Nanobody substitutions at the interface with a Fictibacillus SLAP domain-containing protein

The target is a SLAP domain-containing protein from Fictibacillus.

Target sequence: MQRLMFEQKWDQTISEQDRALITNLFEQSKHEEGAPVKFTFVRSALNHKGDLLVMCLLHHFGGETLTFSEQELTYYEKGSAVAQSVFTITHTALPPHTSMPWTFIFPKQTVMKQPTLAHGELRL

Starting nanobody (VHH), numbered sequentially along the chain: EVQLVESGGGLVQAGGSLRLFCAASGFTFSSYSMAWLRQAPGKRREWVALIGTDGSTYYADSVKDRFTISRDNAKNTVSLQMNSLKPEDTAIYFCARLFQDFPDLWGQGTQVTVSS

Backbone model:
Amino acid sequence: MQRLMFEQKWDQTISEQDRALITNLFEQSKHEEGAPVKFTFVRSALNHKGDLLVMCLLHHFGGETLTFSEQELTYYEKGSAVAQSVFTITHTALPPHTSMPWTFIFPKQTVMKQPTLAHGELRL
Amino acid sequence: EVQLVESGGGLVQAGGSLRLFCAASGFTFSSYSMAWLRQAPGKRREWVALIGTDGSTYYADSVKDRFTISRDNAKNTVSLQMNSLKPEDTAIYFCARLFQDFPDLWGQGTQVTVSS
């Protein structure tokens, strides 16, 4: 059975609205349909430095603990690559069959074209 | 109730100063980075200043050396000291709470108008 997990700092600071949003997205997206890892888009924005923030629900469908390390990810909008970078989630591993929300920060210099900040997609 | 309330806006002549205040309630204020953003008529909302939980600060280039952000965790307040004001600083100023660098709570805004 797939479980929803919040990392400690997320759990302590997430608003009730966002917790409800993410819980609802999890219930709609928790079923594996191919790849052992899937991302469900939550939202995107630019921060004060111009970095691209992409909040997603990271789904781990595998039966072993996942350490998300040195993984290249590409962010797409309408089928077009917008940004690409390498990510490690430090201090947190995902237990088997576990989904966790996370914000992936693409440094400004890794942004290849102007993001629309509408719906997007994060891929391995 | 979780809210942010801005105050201290008004009309000021160019070269003058204003101090904005933001009162936070209903959440553990010291756990969040806080920011001031502003929106001029017909323009996108833009970052002005940010203060982290550790007291570290960021300023947009357009306000650096003129504006100072500060926080008082005992009083649950963020303030923005604005000196050497210019007409281009005219905007509605918003206080925001940051979650994962996303603004997730906003005040209603306070109008600052700088006359030439």
């Amino acid at each position: 059975m797939q479980r929803l997990m919040f990392e400690q700092k997320w759990d302590q600071t997430i608003s009730e609205q966002d917790r409800a949003l993410i819980t609802n997205l999890f219930e709609q997206s928790k079923h594996e349909e191919g790849a052992p890892v899937k991302f469900t888009f939550v939202r995107s924005a630019l921060n004060h430095k111009g970095d691209l923030l992409v909040m997603c629900l990271l789904h781990h469908f595998g039966g072993e603990t996942l350490t998300f390390s040195e993984q290249e990810l590409t962010y797409y909008e309408k089928g077009s690559a917008v940004a690409q970078s390498v990510f490690t989630i430090t201090h947190t591993a995902l237990p088997p069959h576990t989904s966790m929300p996370w914000t992936f920060i693409f440094p400004k210099q890794t942004v290849m074209k102007q993001p629309t900040l509408a719906h997007g997609e994060l891929r391995l | 109730e979780v809210q942010l309330v801005e105050s201290g806006g008004g009309l000021v002549q160019a070269g003058g100063s204003l101090r904005l205040f933001c009162a936070a309630s209903g959440f553990t204020f010291s756990s969040y980075s806080m920011a001031w953003l502003r929106q001029a008529p017909g323009k996108r909302r833009e970052w002005v200043a940010l203060i982290g939980t550790d007291g570290s600060t960021y300023y947009a280039d357009s306000v650096k050396d003129r504006f100072t952000i500060s926080r008082d965790n005992a009083k649950n307040t963020v303030s923005l000291q604005m000196n050497s004001l210019k007409p281009e600083d005219t905007a509605i100023y918003f206080c925001a709470r940051l979650f994962q660098d996303f603004p997730d709570l906003w005040g209603q805004g306070t109008q600052v108008t700088v006359s030439s």

All structures and binding outcomes here are computed by a model rather than measured.

Trial 1 makes p.Leu50Thr and p.Tyr58His in the nanobody's CDR2 and p.Phe102Ile in CDR3, and predicted affinity falls sharply. In the starting design, Leu50 and Tyr58 rest against target loop residue His48, while Phe102 covers a strand surface formed by target Arg43, Ser44, Ala45, Leu53, Met55 and Thr103. Smaller side chains may cover both sites less well, but the model cannot place this variant reliably. The starting nanobody remains the working design.

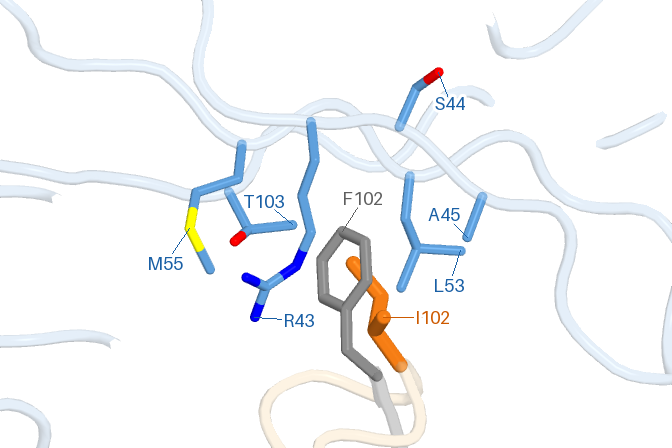
Binder p.Phe102Ile, with the old side chain in gray, the new one in orange, and target residues including Ala45, Leu53 and Met55 in blue. Throughout, dashed lines are the polar contacts of just the one model drawn; only those that persist from model to model count as bonds in the text.

In trial 2, with p.Asp104Glu in CDR3, the modelled interface deteriorates. Binder Asp104 lies near Asp18 on a target helix, and glutamate preserves this pairing of negative charges. Its longer reach might aggravate the repulsion, although the contacts show no difference.

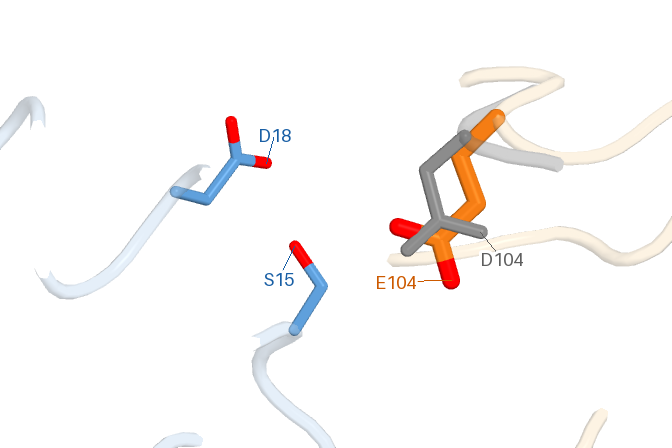
Binder p.Asp104Glu beside target Ser15 and Asp18.

Trial 3 pairs p.Tyr58Val with p.Phe99Leu in CDR3, and the variant is predicted to bind far more weakly. Binder Tyr58 forms a hydrogen bond to the backbone of target His48, and Phe99 sits against target Trp10, Thr13, Ile14 and Met55. The substitutions remove both rings and the tyrosine hydroxyl. No dependable arrangement emerges to show which loss matters more.

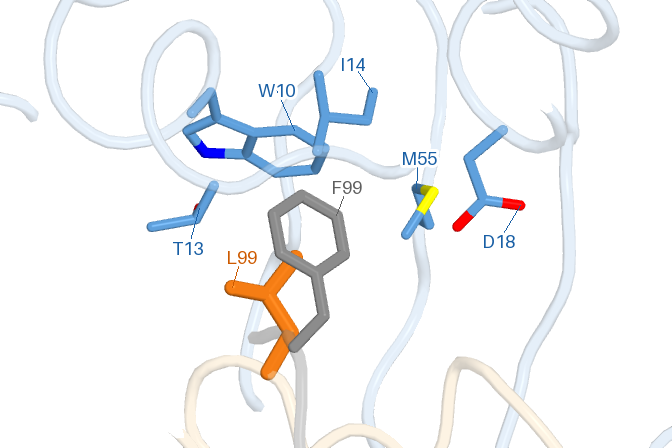
Binder p.Phe99Leu among target Trp10, Thr13, Ile14 and Met55.

Trial 4 tests p.Phe99Ile alone, and predicted affinity decreases greatly. The nanobody's position on the target becomes uncertain. Since isoleucine is also hydrophobic, the site around target Trp10 and Ile14 appears to need the size or flat shape of phenylalanine as well as its nonpolar character.

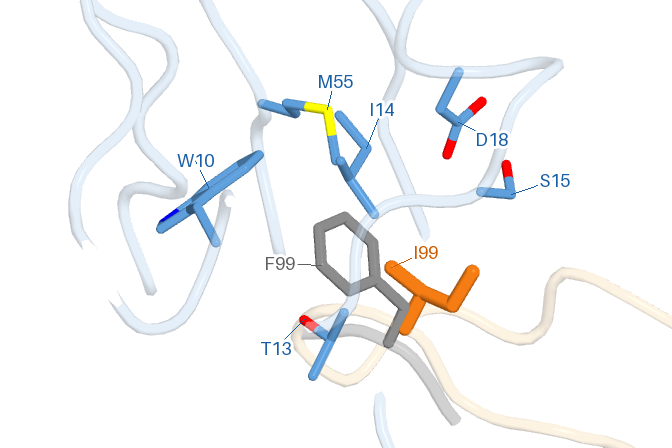
Binder p.Phe99Ile near target Trp10, Thr13, Ile14 and Met55.

Combining p.Phe99His and p.Asp104Leu in trial 5 gives a design that is far inferior by the score. Leucine removes the negative charge near target Asp18, while histidine offers a smaller, more polar ring to the largely nonpolar site by target Trp10. That mismatch may outweigh any electrostatic relief, though the new contacts cannot be assigned.

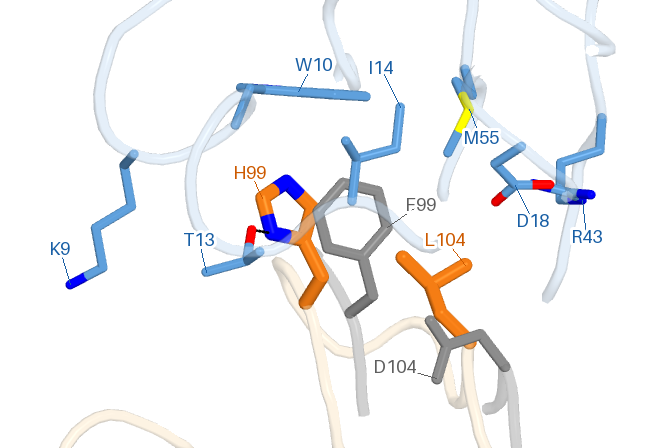
Binder p.Phe99His and p.Asp104Leu with target Trp10, Ile14, Asp18 and Arg43.

Trial 6 introduces p.Tyr32Ala in CDR1 with p.Tyr58Thr, and the modelled interface deteriorates severely. Binder Tyr32 lies against target Thr13 and hydrogen-bonds to its backbone, just as Tyr58 does with target His48. The short replacements probably cannot span those distances, and the model finds no convincing binding mode.

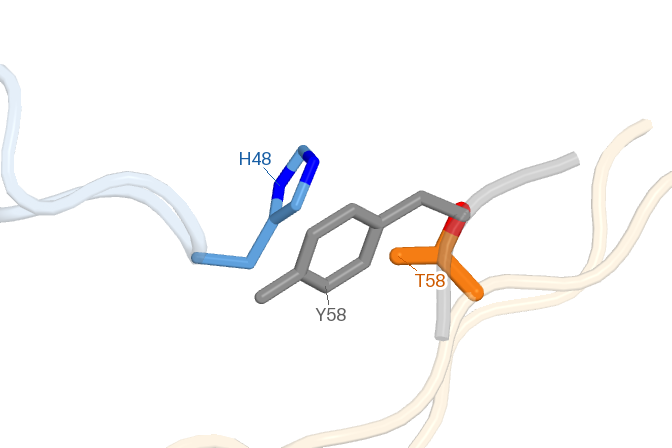
Binder p.Tyr58Thr next to target His48.

With p.Gln100Tyr in CDR3, trial 7 sees predicted affinity decrease. Both glutamine and tyrosine lean on target Trp10, and binder Asp101 even gains packing against target Asn47. These contacts do not explain the decline, but they show that adding an aromatic ring beside a tryptophan need not help.

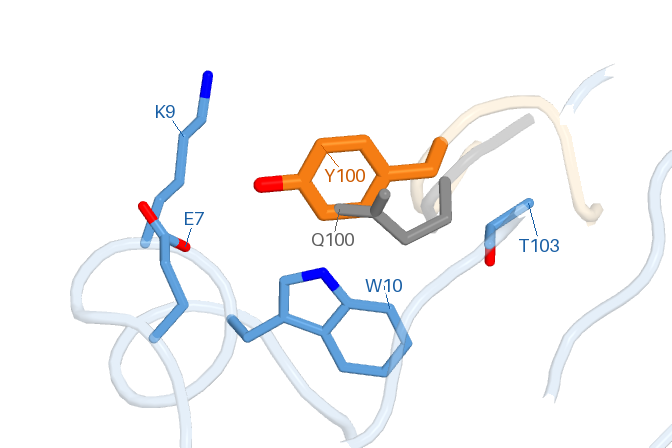
Binder p.Gln100Tyr with target Glu7, Lys9, Trp10 and Thr103.

Trial 8 alters CDR3 with p.Phe99Gln, p.Asp101Leu and p.Phe102Trp, and predicted affinity falls steeply. Binder Asp101 hydrogen-bonds to target Asn47 and touches target Leu53, and a leucine side chain cannot supply that bond. Position 99 also turns polar while position 102 grows bulkier. Any of these could contribute, and the resulting complex is too uncertain to interpret.

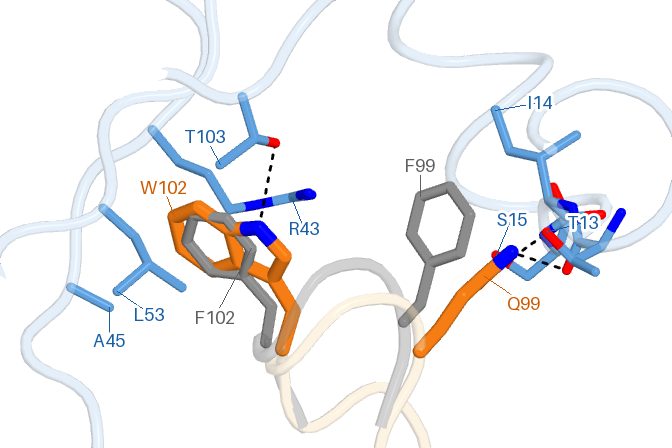
Binder p.Phe102Trp and p.Phe99Gln with target Thr13, Ile14, Ala45 and Leu53.

The trial 9 variant, carrying p.Leu50Ala, p.Tyr58Arg and p.Phe99Tyr, is predicted to bind much more weakly. It shortens one partner of target His48, gives another a positive charge, and adds a hydroxyl to the ring that meets target Trp10. Both sites may suffer, but there is no reliable placement to confirm this.

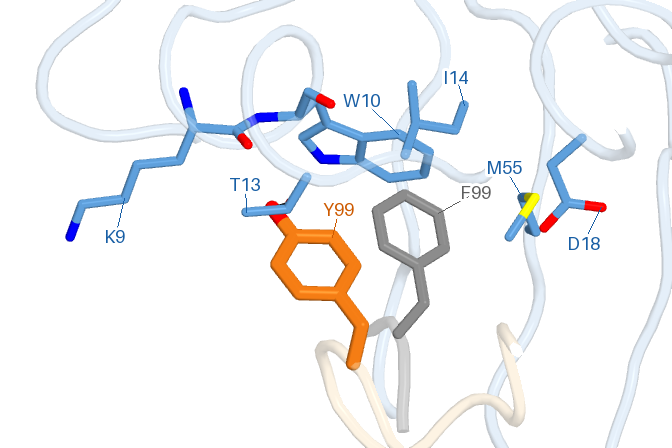
Binder p.Phe99Tyr near target Lys9, Trp10, Thr13 and Ile14.

Trial 10 makes p.Ser31Asn in CDR1 with p.Leu98Ile and p.Asp101Glu in CDR3, and predicted affinity rises. Binder Glu101 keeps the hydrogen bond to target Asn47 and the contact with Leu53, and its longer chain also reaches target Ile105. Elsewhere, binder Phe99 loses contact with target Met55. Before and after, position 31 only grazes target Thr13 and position 98 has no consistent target partner. The glutamate's reach is a plausible explanation, although it is not tested alone. All three substitutions enter the working design.

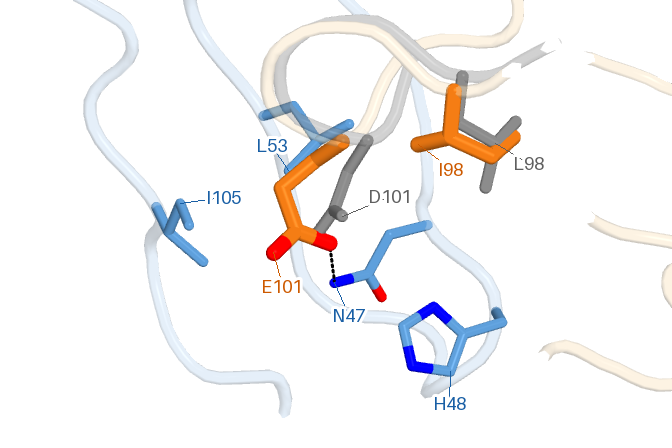
Binder p.Asp101Glu and p.Leu98Ile with target Asn47, His48, Leu53 and Ile105.

In trial 11, p.Phe99Leu alone makes the modelled interface deteriorate sharply. The phenylalanine contacts target Trp10, Thr13 and Ile14, whereas the leucine variant has no well-defined position on the target. Together with the isoleucine result, this suggests that a branched aliphatic chain is a poor stand-in for the ring.

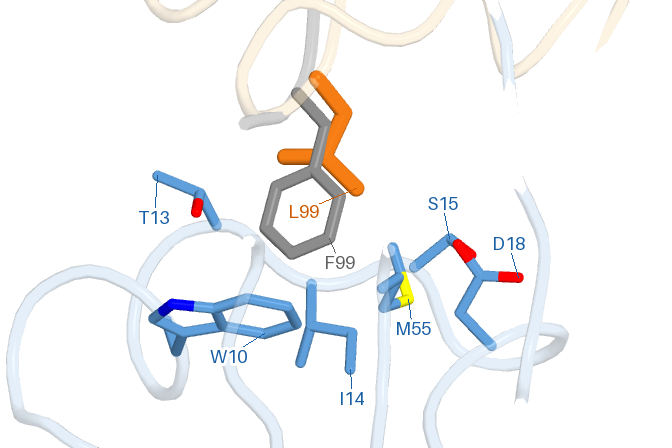
Binder p.Phe99Leu beside target Trp10, Thr13, Ile14 and Ser15.

Trial 12 combines p.Tyr58Phe, p.Glu101Asp and p.Phe102Leu, and the result is inferior by the score. Binder Phe58 touches target His48 and Lys49 but, lacking a hydroxyl, loses the backbone hydrogen bond. Asp101 still bonds to target Asn47 but no longer reaches Ile105, and Leu102 retains only Ala45 and Leu53 of the target's strand surface. These losses apparently outweigh a new hydrogen bond from binder Gln100 to target Thr103 and the separation of binder Asp104 from target Asp18.

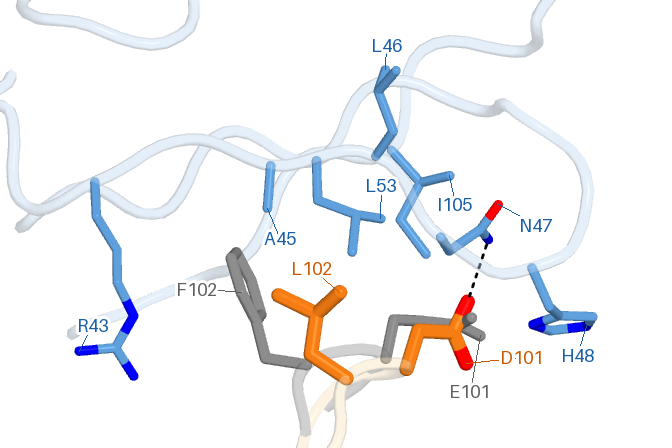
Binder p.Phe102Leu and p.Glu101Asp with target Ala45, Asn47, Leu53 and Ile105.

When trial 13 applies p.Tyr58Leu and p.Phe99Tyr, predicted affinity decreases steeply. Leucine cannot reproduce the tyrosine's hydrogen bond to target His48, and the added hydroxyl at position 99 may sit poorly near target Trp10 and Ile14. The model gives no trustworthy complex in which to check either idea.

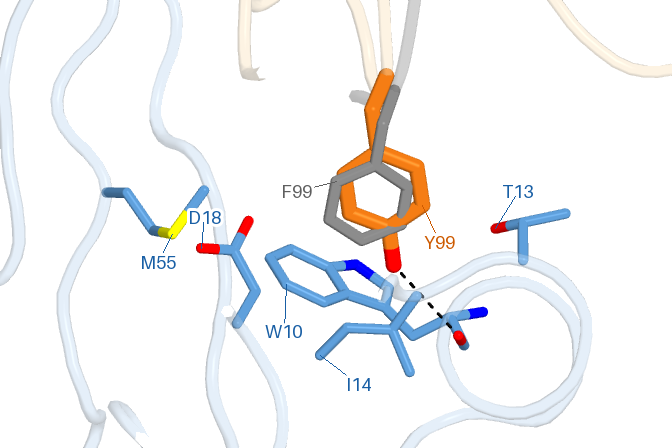
Binder p.Phe99Tyr among target Trp10, Thr13, Ile14 and Met55.

Trial 14 makes p.Pro103Val in CDR3, and the modelled interface improves. Neither residue touches the target consistently, so direct contacts do not account for the gain. Proline restricts the backbone, and replacing it may let neighboring binder residues Glu101 and Phe102 settle more comfortably. Val103 is carried forward.

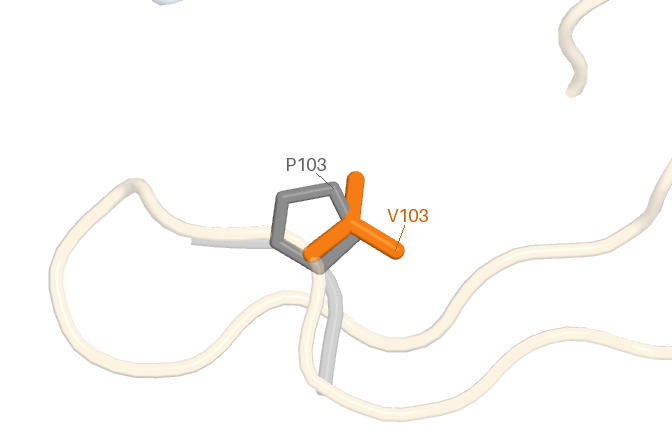
Binder p.Pro103Val, with no target residue close enough to be drawn.

In trial 15, p.Asn31Leu in CDR1 comes with p.Gly52Glu in CDR2, and the design is predicted to bind more tightly. Where asparagine only brushes target Gln12 and Thr13, leucine packs against Thr13, whose methyl group can suit a nonpolar neighbor. Position 52 makes no persistent target contact as either residue. The new packing may be responsible, but an indirect effect of Glu52 cannot be excluded. Both substitutions join the working design.

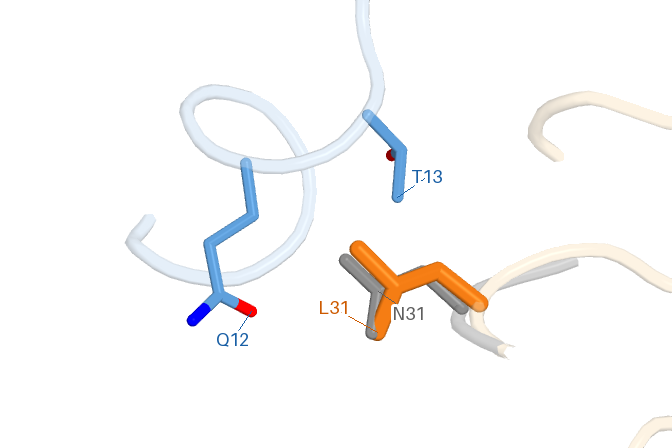
Binder p.Asn31Leu beside target Gln12 and Thr13.

Trial 16 introduces p.Phe102Pro, and predicted affinity falls a long way. The ring that spreads over target Ala45, Leu53, Met55 and their neighbors is gone, and the binding mode becomes uncertain. Proline offers much less surface and may also distort the CDR3 backbone.

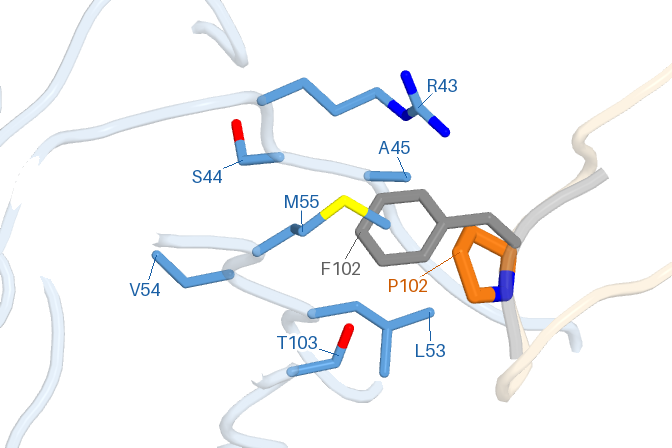
Binder p.Phe102Pro with target Arg43, Ala45, Leu53 and Met55.

Tested by itself in trial 17, p.Phe99Tyr is predicted to bind more weakly. Tyrosine keeps the contacts with target Trp10, Thr13 and Ile14, and binder Asp104 is no longer close to target Asp18, so the contacts reveal no obvious penalty. Partly burying a hydroxyl is one possible cost. The decline is milder than with leucine or isoleucine, consistent with a preference for a nonpolar aromatic ring.

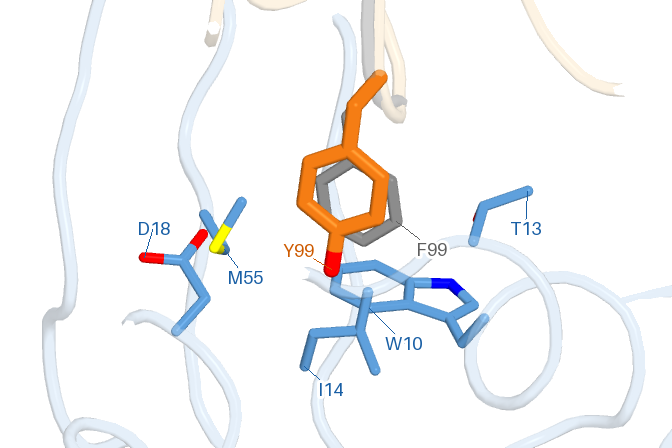
Binder p.Phe99Tyr with target Trp10, Thr13, Ile14 and Asp18.

Trial 18 brings together p.Tyr58His, p.Phe99Lys and p.Glu101Asp, and the modelled interface deteriorates greatly. In the working design, Tyr58 now rests against target His48 without its earlier hydrogen bond. The variant shrinks that ring, puts a charge in place of the ring beside target Trp10, and shortens the chain that reaches target Ile105. Its contacts cannot be determined, but earlier trials make the loss of Phe99 a likely contributor.

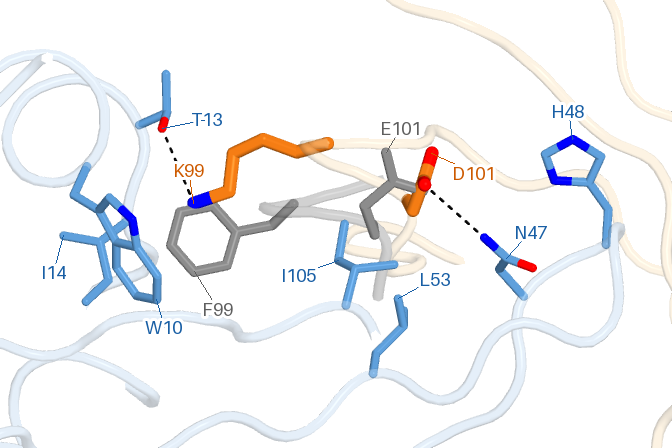
Binder p.Phe99Lys and p.Glu101Asp with target Trp10, Ile14, Asn47 and Ile105.

Trial 19 makes p.Leu31Tyr, p.Leu50Ala and p.Phe102Tyr, and the variant is far inferior by the score. Binder Tyr31 touches target Gln12 as well as Thr13. Tyr102 keeps the phenylalanine's packing and adds hydrogen bonds to the backbone of target Arg43, Leu53 and Met55. Ala50, however, loses contact with target His48. That gap, or the cost of accommodating the tyrosines, may outweigh the additions, so extra hydrogen bonds do not guarantee higher predicted affinity.

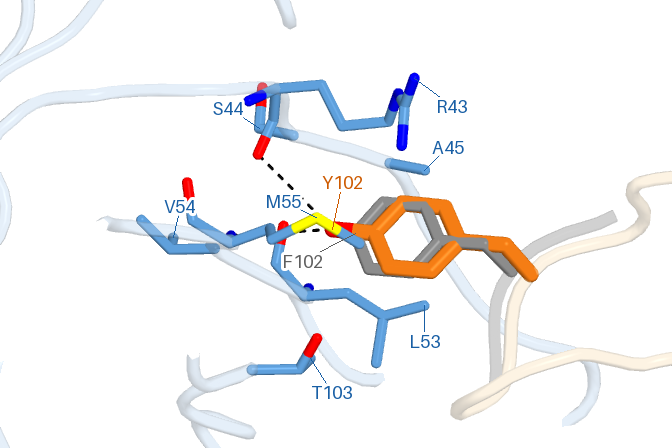
Binder p.Phe102Tyr with target Arg43, Ala45, Leu53 and Met55.

The best design overall is the working design from trial 15. It differs from the start by p.Ser31Leu, p.Gly52Glu, p.Leu98Ile, p.Asp101Glu and p.Pro103Val, and is predicted to bind far more tightly, with a confidently modelled interface.

Final sequence: EVQLVESGGGLVQAGGSLRLFCAASGFTFSLYSMAWLRQAPGKRREWVALIETDGSTYYADSVKDRFTISRDNAKNTVSLQMNSLKPEDTAIYFCARIFQEFVDLWGQGTQVTVSS

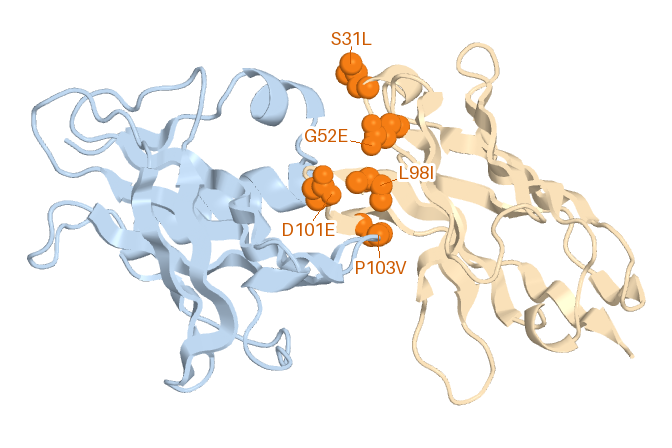
The final complex, with the target in pale blue, the binder in pale orange and the side chains that differ from the start as orange spheres.

For this target, the predictions favor a CDR3 with phenylalanine at both 99 and 102. Binder Phe99 meets target Trp10, Thr13 and Ile14, while Phe102 covers the target strands around Ala45, Leu53 and Met55. Between them, the favored design has Gln100, which in the final model hydrogen-bonds to target Trp10, and Glu101, which bonds to target Asn47 and reaches Ile105. Valine is preferred to proline at 103. Around this core, binder Leu31 and Tyr32 engage target Thr13, and Leu50, Tyr58 and framework Trp47 supply large side chains against target His48. The support for these outer positions and for Glu101 comes only from contacts or combined substitutions.

The predictions argue against aliphatic residues or tyrosine at binder position 99, tyrosine at 100, proline at 102 and glutamate at 104. Combinations that put polar residues at 99, replace Phe102 or shrink the side chains at 32, 50 or 58 are also disfavored. Binder Asp104 remains near the like charge of target Asp18, and whether neutralizing it alone would raise predicted affinity is untested.